# Side-chain swaps in a minibinder for a HoxA-like regulator

The target is a HoxA-like transcriptional regulator from Gammaproteobacteria, possibly just one domain of it. Its site combines a helical face with neighboring loops, mixing hydrophobic and charged side chains.

Target sequence: MKILYVENHKAFISAVKREFLSDYDVEVAPDIKSAKAMFNDTYHLVLCDYDLDDGKGTEVVSYIREISATIPIIAASSHEKGNSLLVQAGANIICGKMDFRSLPNCIDRIINEI

Starting minibinder: SHREAYRRNPGAYRSRKGVPQIVQDDPDFQQVMRDLLADPEDADTIARKMRVARRLAPELGLSDETYRNIMRVLIDLIQ

The predicted pose of the binder on its target:
């Protein structure tokens, strides 16, 4: 399974990949521009933060929904408003940064339901 | 900044953010908090804090809200 992880904090990304995503093929987009350039149909899931260096992750979610109505997208902000806005833009479920101990379970659930 | 507020009074910051005293008294929690402030860009330290929080939650019977408060402190301090 190949995951596009849209997140700007390198050390946090490394920790998350080691602690929760070690069984997956994770490619990281550090900003909106990178996420748009990298996204294609080889990805099975997108994990998307709201606050990015070049804007808001809702731009990434909206872009992906123009290309794929069905790819699973998990909203992964540290704040509830950001997560709500990501869902409004087209993310399927929320697994906020404080809840990443549940991230493997969230992935299993969304893959089996979508 | 969150790091500046934390350094001014670490115990008050943690208590204000809803971290229980029993967590604050844990030696591994104390050590990982010191290491995080020394290098908030260190992925090994961030991962270790995540592991300490995951261990303490069932061991001390922490609510989901309390666990999330501990993680909030982590996330705020690395920014």
């Amino acid at each position: 399974m190949k995951i596009l992880y849209v997140e700007n904090h390198k050390a946090f990304i490394s920790a998350v990949k080691r602690e929760f995503l070690s069984d997956y093929d994770v490619e990281v987009a550090p900003d909106i521009k990178s996420a748009k350039a990298m996204f294609n149909d080889t990805y099975h899931l997108v994990l998307c933060d709201y606050d990015l260096d070049d804007g808001k992750g809702t731009e990434v979610v909206s872009y992906i929904r123009e290309i794929s109505a069905t790819i699973p997208i998990i909203a992964a902000s540290s704040h509830e408003k950001g997560n709500s806005l990501l869902v409004q833009a087209g993310a399927n479920i929320i697994c906020g940064k404080m809840d990443f101990r549940s991230l493997p379970n969230c992935i299993d659930r969304i893959i089996n339901e979508i | 900044s969150h790091r500046e507020a934390y350094r001014r009074n670490p115990g008050a910051y943690r208590s204000r953010k809803g971290v229980p005293q029993i967590v604050q008294d844990d030696p591994d929690f104390q050590q990982v908090m010191r290491d995080l402030l020394a290098d908030p860009e260190d992925a090994d330290t961030i991962a270790r804090k995540m592991r300490v929080a995951r261990r303490l939650a069932p061991e001390l019977g922490l609510s989901d809200e309390t666990y999330r408060n501990i993680m909030r402190v982590l996330i705020d301090l690395i920014q």

All structures and binding changes here are computed predictions, not experimental observations.

The 79-residue binder uses its fifth helix to cover the target's Ala11, Phe12, Ala15, Arg18 and Glu19, and its sixth to reach the target's Lys97, Met98, Asp99 and Arg101. Each round makes one or more swaps in the parent, the best design so far. Swaps always refer to the binder.

1. D42S shortens a loop aspartate that only grazes the target's Ala11. The variant underperforms the parent badly in silico, and the model cannot place it reliably on the target. So faint a contact does not explain the loss.

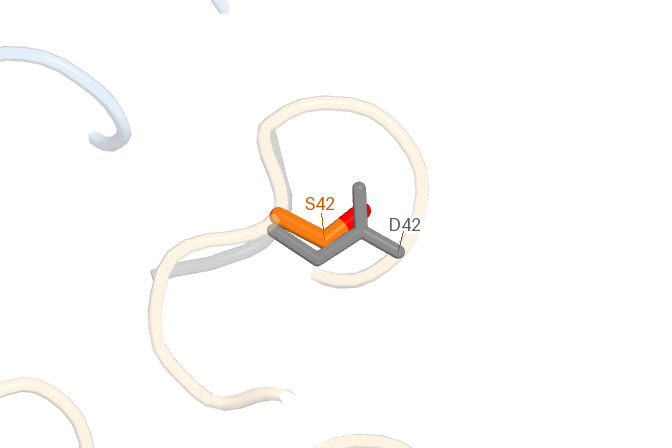
D42S, with no target residue near enough to draw; close-ups show the old side chain in gray, the new one in orange and target residues in blue. Only one of the repeated predictions is pictured each time, with dashes for its possible hydrogen bonds; the text follows the consensus of the predictions, so the two can differ.

2. D42E/R68K lengthens that aspartate and replaces an arginine that lies against the target's Met98 and forms a salt bridge with its Asp99. In silico, the pair underperforms by a wide margin. No dependable binding mode emerges, and although both charges are preserved, either change in shape could be responsible.

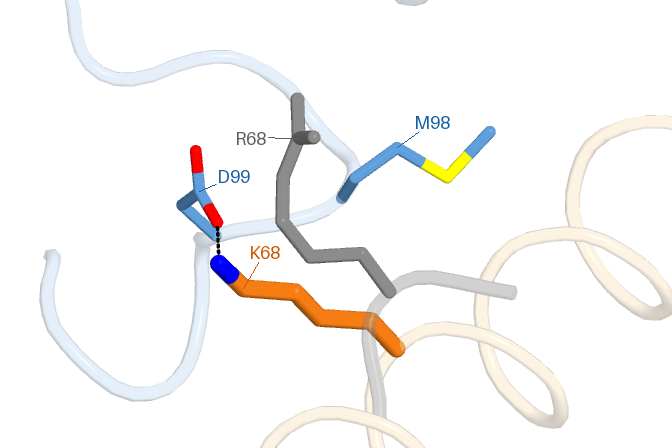
R68K beside the target's Met98 and Asp99.

3. A47V/I75R changes an alanine nestled against the target's Ala15 and Glu19, and an isoleucine resting on its Lys97 and Met98. This design heavily underperforms in silico, with no trustworthy placement. Valine may crowd a tight spot, or arginine may bring unwelcome charge near the target's Lys97; the round cannot separate them.

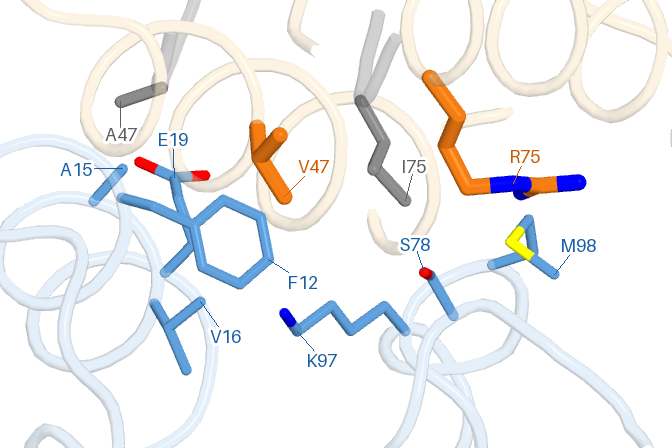
A47V/I75R laid onto the parent's pose, with target residues including Ala15, Glu19, Lys97 and Met98.

4. R55K exchanges one positive residue for another on the fifth helix, where the arginine has no lasting contact with the target. It underperforms sharply in silico. Lysine makes no lasting contact either, so the interface offers no explanation.

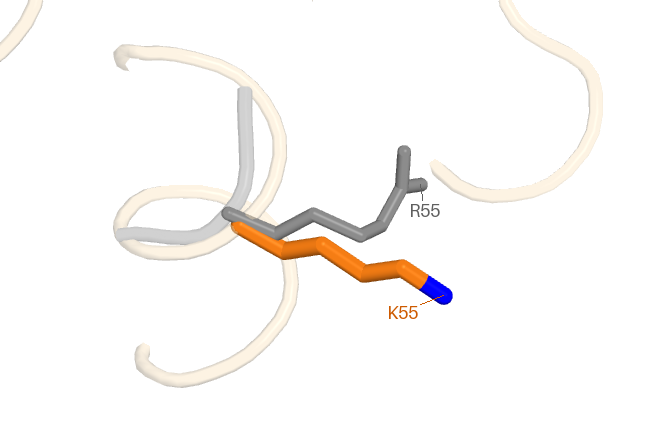
R55K, with no target residue in drawing range.

5. R14L/R72Q replaces an arginine on the second helix, clear of the target, and another that hydrogen-bonds to the backbone of the target's Ser78 and leans on its Met98. The pair outperforms in silico and becomes the parent. Gln72 gives up the hydrogen bond but stays against the target's Met98, the binder's Ile75 now reaches the target's Ser78, and Leu14 remains off the interface. A smaller, neutral residue may let the sixth helix settle closer, though neither swap can claim the gain alone.

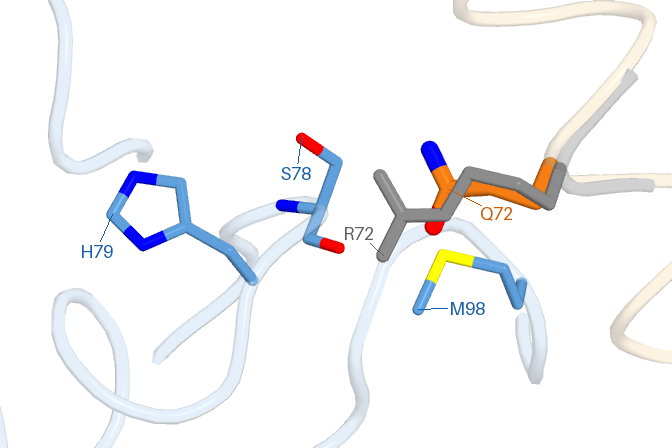
R72Q with the target's Ser78, His79 and Met98.

6. D42S is tried on the new parent, whose aspartate still just brushes the target's Ala11. The variant performs about level with the parent in silico and is not kept. Serine makes the same glancing contact. The contrast with round 1 suggests that a swap's effect can depend on the rest of the binder.

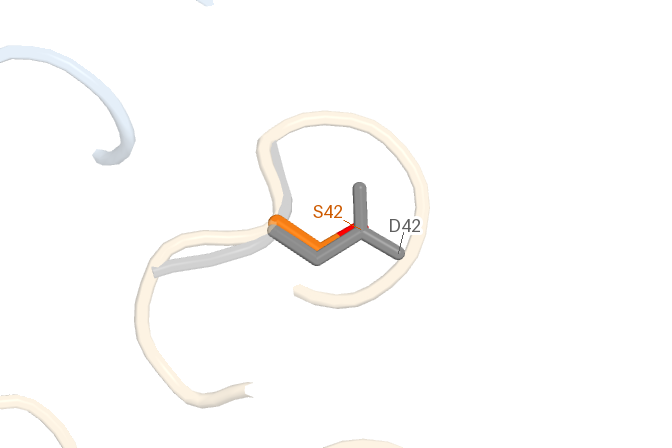
D42S in the R14L/R72Q design, with no target residue close enough to show.

7. I46T puts a smaller, polar residue where isoleucine fits against the target's Ala11, Phe12 and Ala15. It underperforms severely in silico, and its position on the target becomes uncertain. Threonine keeps the branched shape, but its hydroxyl is probably a poor match for this hydrophobic patch.

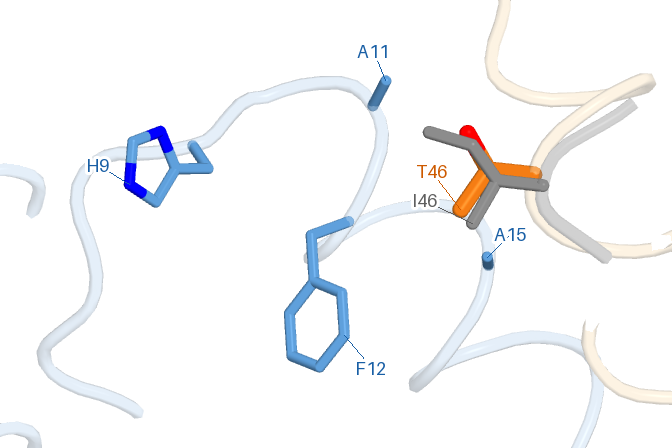
I46T among the target's His9, Ala11, Phe12 and Ala15.

8. M50F introduces an aromatic ring in place of a methionine lying across the target's Phe12, Ala15 and Glu19. The result underperforms in silico. Phenylalanine retains those neighbors and adds the target's Val16 and Phe20, so touching more is not enough. A rigid ring may fit this surface less comfortably than flexible methionine.

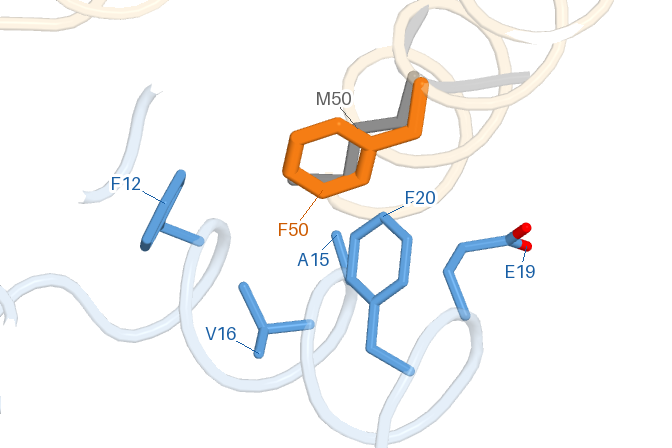
M50F with the target's Phe12, Ala15, Val16, Glu19 and Phe20.

9. A47S/Y67Q alters the alanine beside the target's Ala15 and Glu19, along with a tyrosine that rests against its Arg101. In silico the variant roughly matches the parent, which stays. Ser47 touches only the target's Glu19, while Gln67 keeps the contact with Arg101 and adds a hydrogen bond to it. The binder's Met50 gains the target's Phe20, but its Arg54 and Gln72 lose the target's Arg101 and Met98, respectively. These gains and losses may cancel.

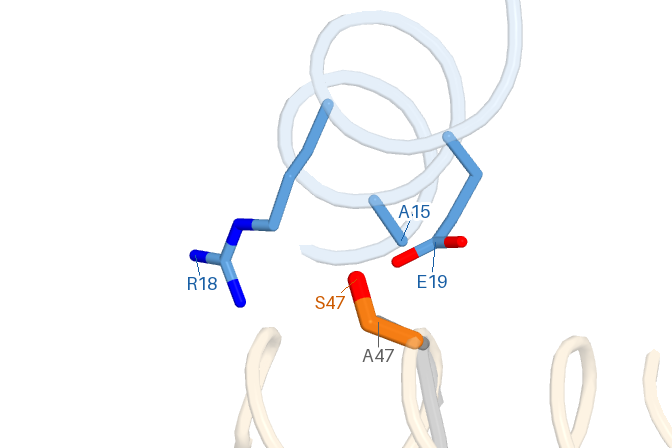
A47S near the target's Ala15, Arg18 and Glu19.

10. A12E/D28E changes residues on the binder's second and fourth helices, neither in regular contact with the target. Performance in silico is essentially unchanged, and the swaps are dropped. Both glutamates stay off the interface, which may be why the added charge matters little.

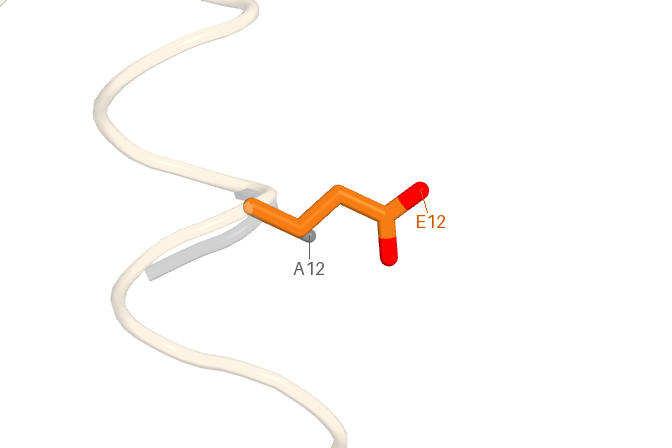
A12E, with no target residue near enough to appear.

11. M71V shortens a methionine that meets the target's Met98. It underperforms the parent in silico. Valine still reaches that residue, and the binder's Met50 picks up the target's Phe20. The short, branched side chain probably fills the space less well, and valine is also less suited to a helix.

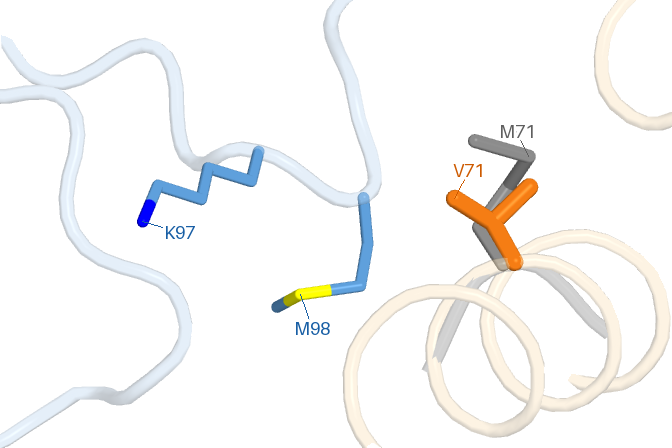
M71V next to the target's Lys97 and Met98.

12. Y67R places arginine where the tyrosine lies along the target's Arg101. The variant underperforms greatly in silico, leaving no reliable picture of the complex. Repulsion between the arginines is a likely cause, consistent with neutral glutamine being tolerated here in round 9.

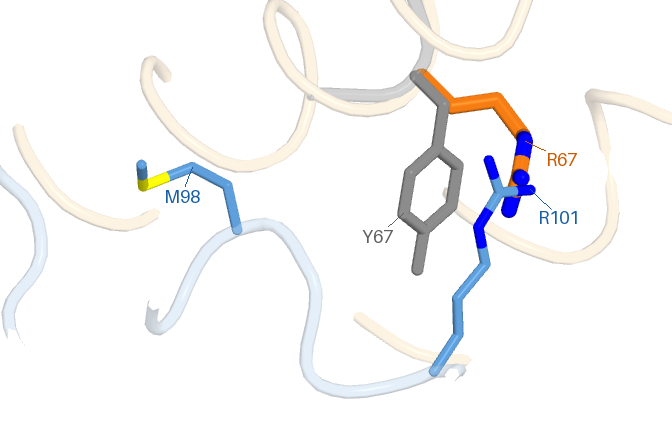
Y67R laid onto the parent's pose, with the target's Met98 and Arg101.

13. D42E, now on its own, extends the loop aspartate that skims the target's Ala11. In silico it underperforms dramatically. Glutamate keeps the same marginal contact, so the cause may lie within the binder's loop, which accepted the shorter serine in this parent. This swap could have been enough to account for round 2, leaving the effect of R68K unknown.

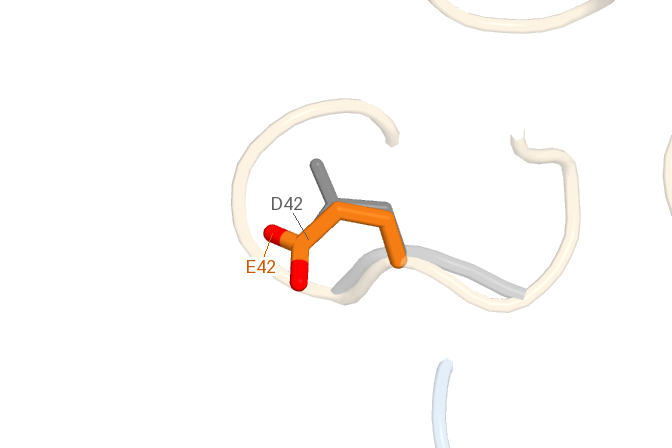
D42E, with no target residue close enough to draw.

14. D42N/R54L neutralizes both the aspartate at the edge of the target's Ala11 and an arginine that forms a salt bridge with its Glu19 while touching its Phe20 and Arg101. Together they underperform by a long way in silico. Leu54 preserves the packing but cannot make the salt bridge, and Asn42 still grazes the target. The lost charge pair is a plausible cause, though position 42 is sensitive too.

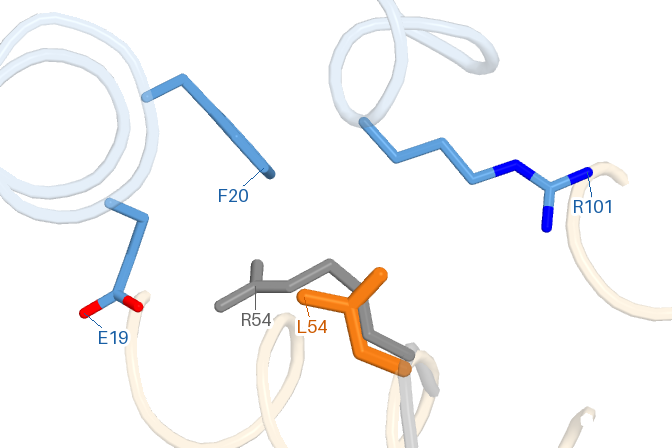
R54L with the target's Glu19, Phe20 and Arg101.

15. D44I substitutes a hydrophobic residue for the aspartate that forms a salt bridge with the target's Arg18. This one underperforms in silico. Isoleucine hardly reaches the arginine, and apparently offers little to replace the attraction between opposite charges.

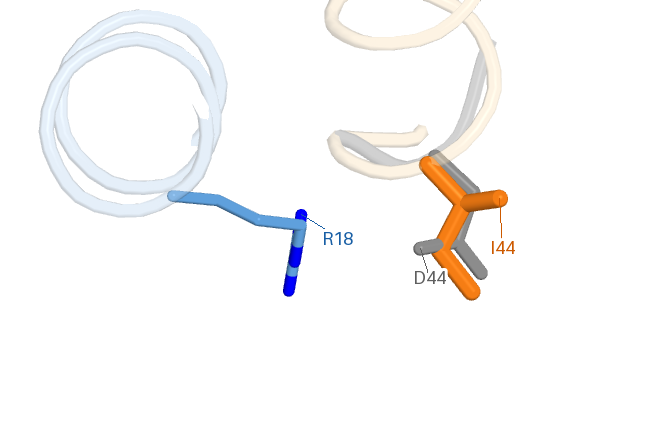
D44I beside the target's Arg18.

16. R54E reverses the charge of the arginine that pairs with the target's Glu19 and contacts its Phe20 and Arg101. The reversal underperforms steeply in silico. Glu54 still touches the target's Phe20 but sits close to the negative Glu19, and a new hydrogen bond from the binder's Tyr67 to the backbone of the target's Arg101 does not compensate. Together with round 14, this suggests the position needs a positive charge.

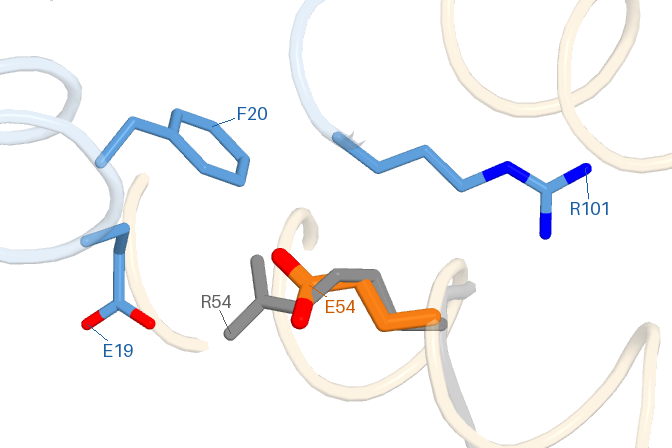
R54E facing the target's Glu19, Phe20 and Arg101.

17. K49F replaces a fifth-helix lysine that makes no sustained contact with the target. It outperforms in silico and is carried forward. Phenylalanine also stays off the interface, and the only new feature there is the binder's Arg51 approaching the like-charged Arg18 of the target. The contacts do not explain the gain; better packing within the binder is one possibility.

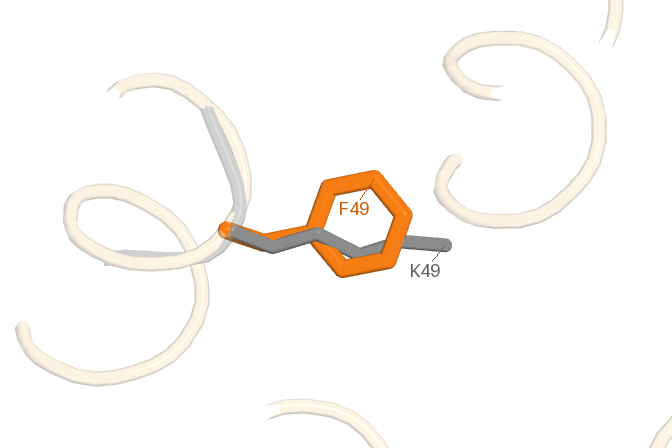
K49F, with no target residue within drawing distance.

The best design overall is R14L/K49F/R72Q. It far outperforms the starting minibinder in silico, and its interface is predicted with confidence.

Final minibinder: SHREAYRRNPGAYLSRKGVPQIVQDDPDFQQVMRDLLADPEDADTIARFMRVARRLAPELGLSDETYRNIMQVLIDLIQ

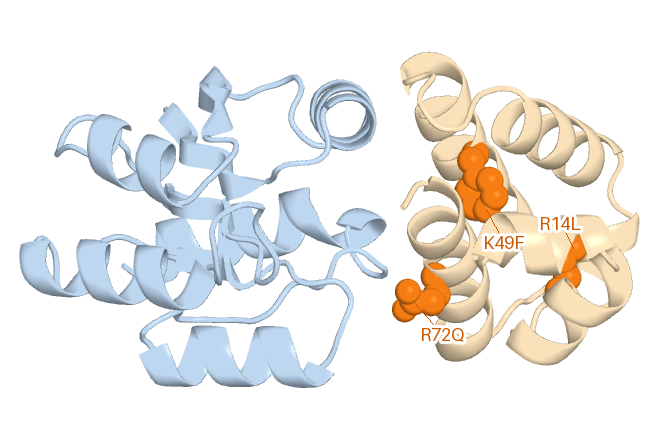
The final complex, with the target in pale blue, the binder in pale orange and side chains that differ from the start as orange spheres.

For this target, the predictions favor a hydrophobic center flanked by complementary charges. The binder's Ile46 and Met50 cover the target's patch around Phe12 and Ala15, beside the small Ala43 and Ala47. The binder's Ile78 joins that patch and hydrogen-bonds through its backbone to the target's His9. Around the target's Met98, the favored arrangement is a long, flexible Met71 with Ile75 and a neutral Gln72, although the glutamine was only tried alongside Leu14.

Among the charges, the predictions favor binder Asp44 opposite target Arg18, and binder Arg54 opposite target Glu19. The final model also pairs the binder's Arg51, Asp64 and Arg68 with the target's Glu19, Arg101 and Asp99, respectively, though none was tested alone. Binder position 67 appears to suit a neutral residue that can lie against the target's Arg101.

The predictions argue against a polar residue at binder position 46, a rigid ring at 50, a short branched chain at 71, a negative charge at 54 and a positive one at 67. They also favor retaining the binder's Asp42, Phe49 and Arg55, which affect the computed outcome despite having little or no contact with the target.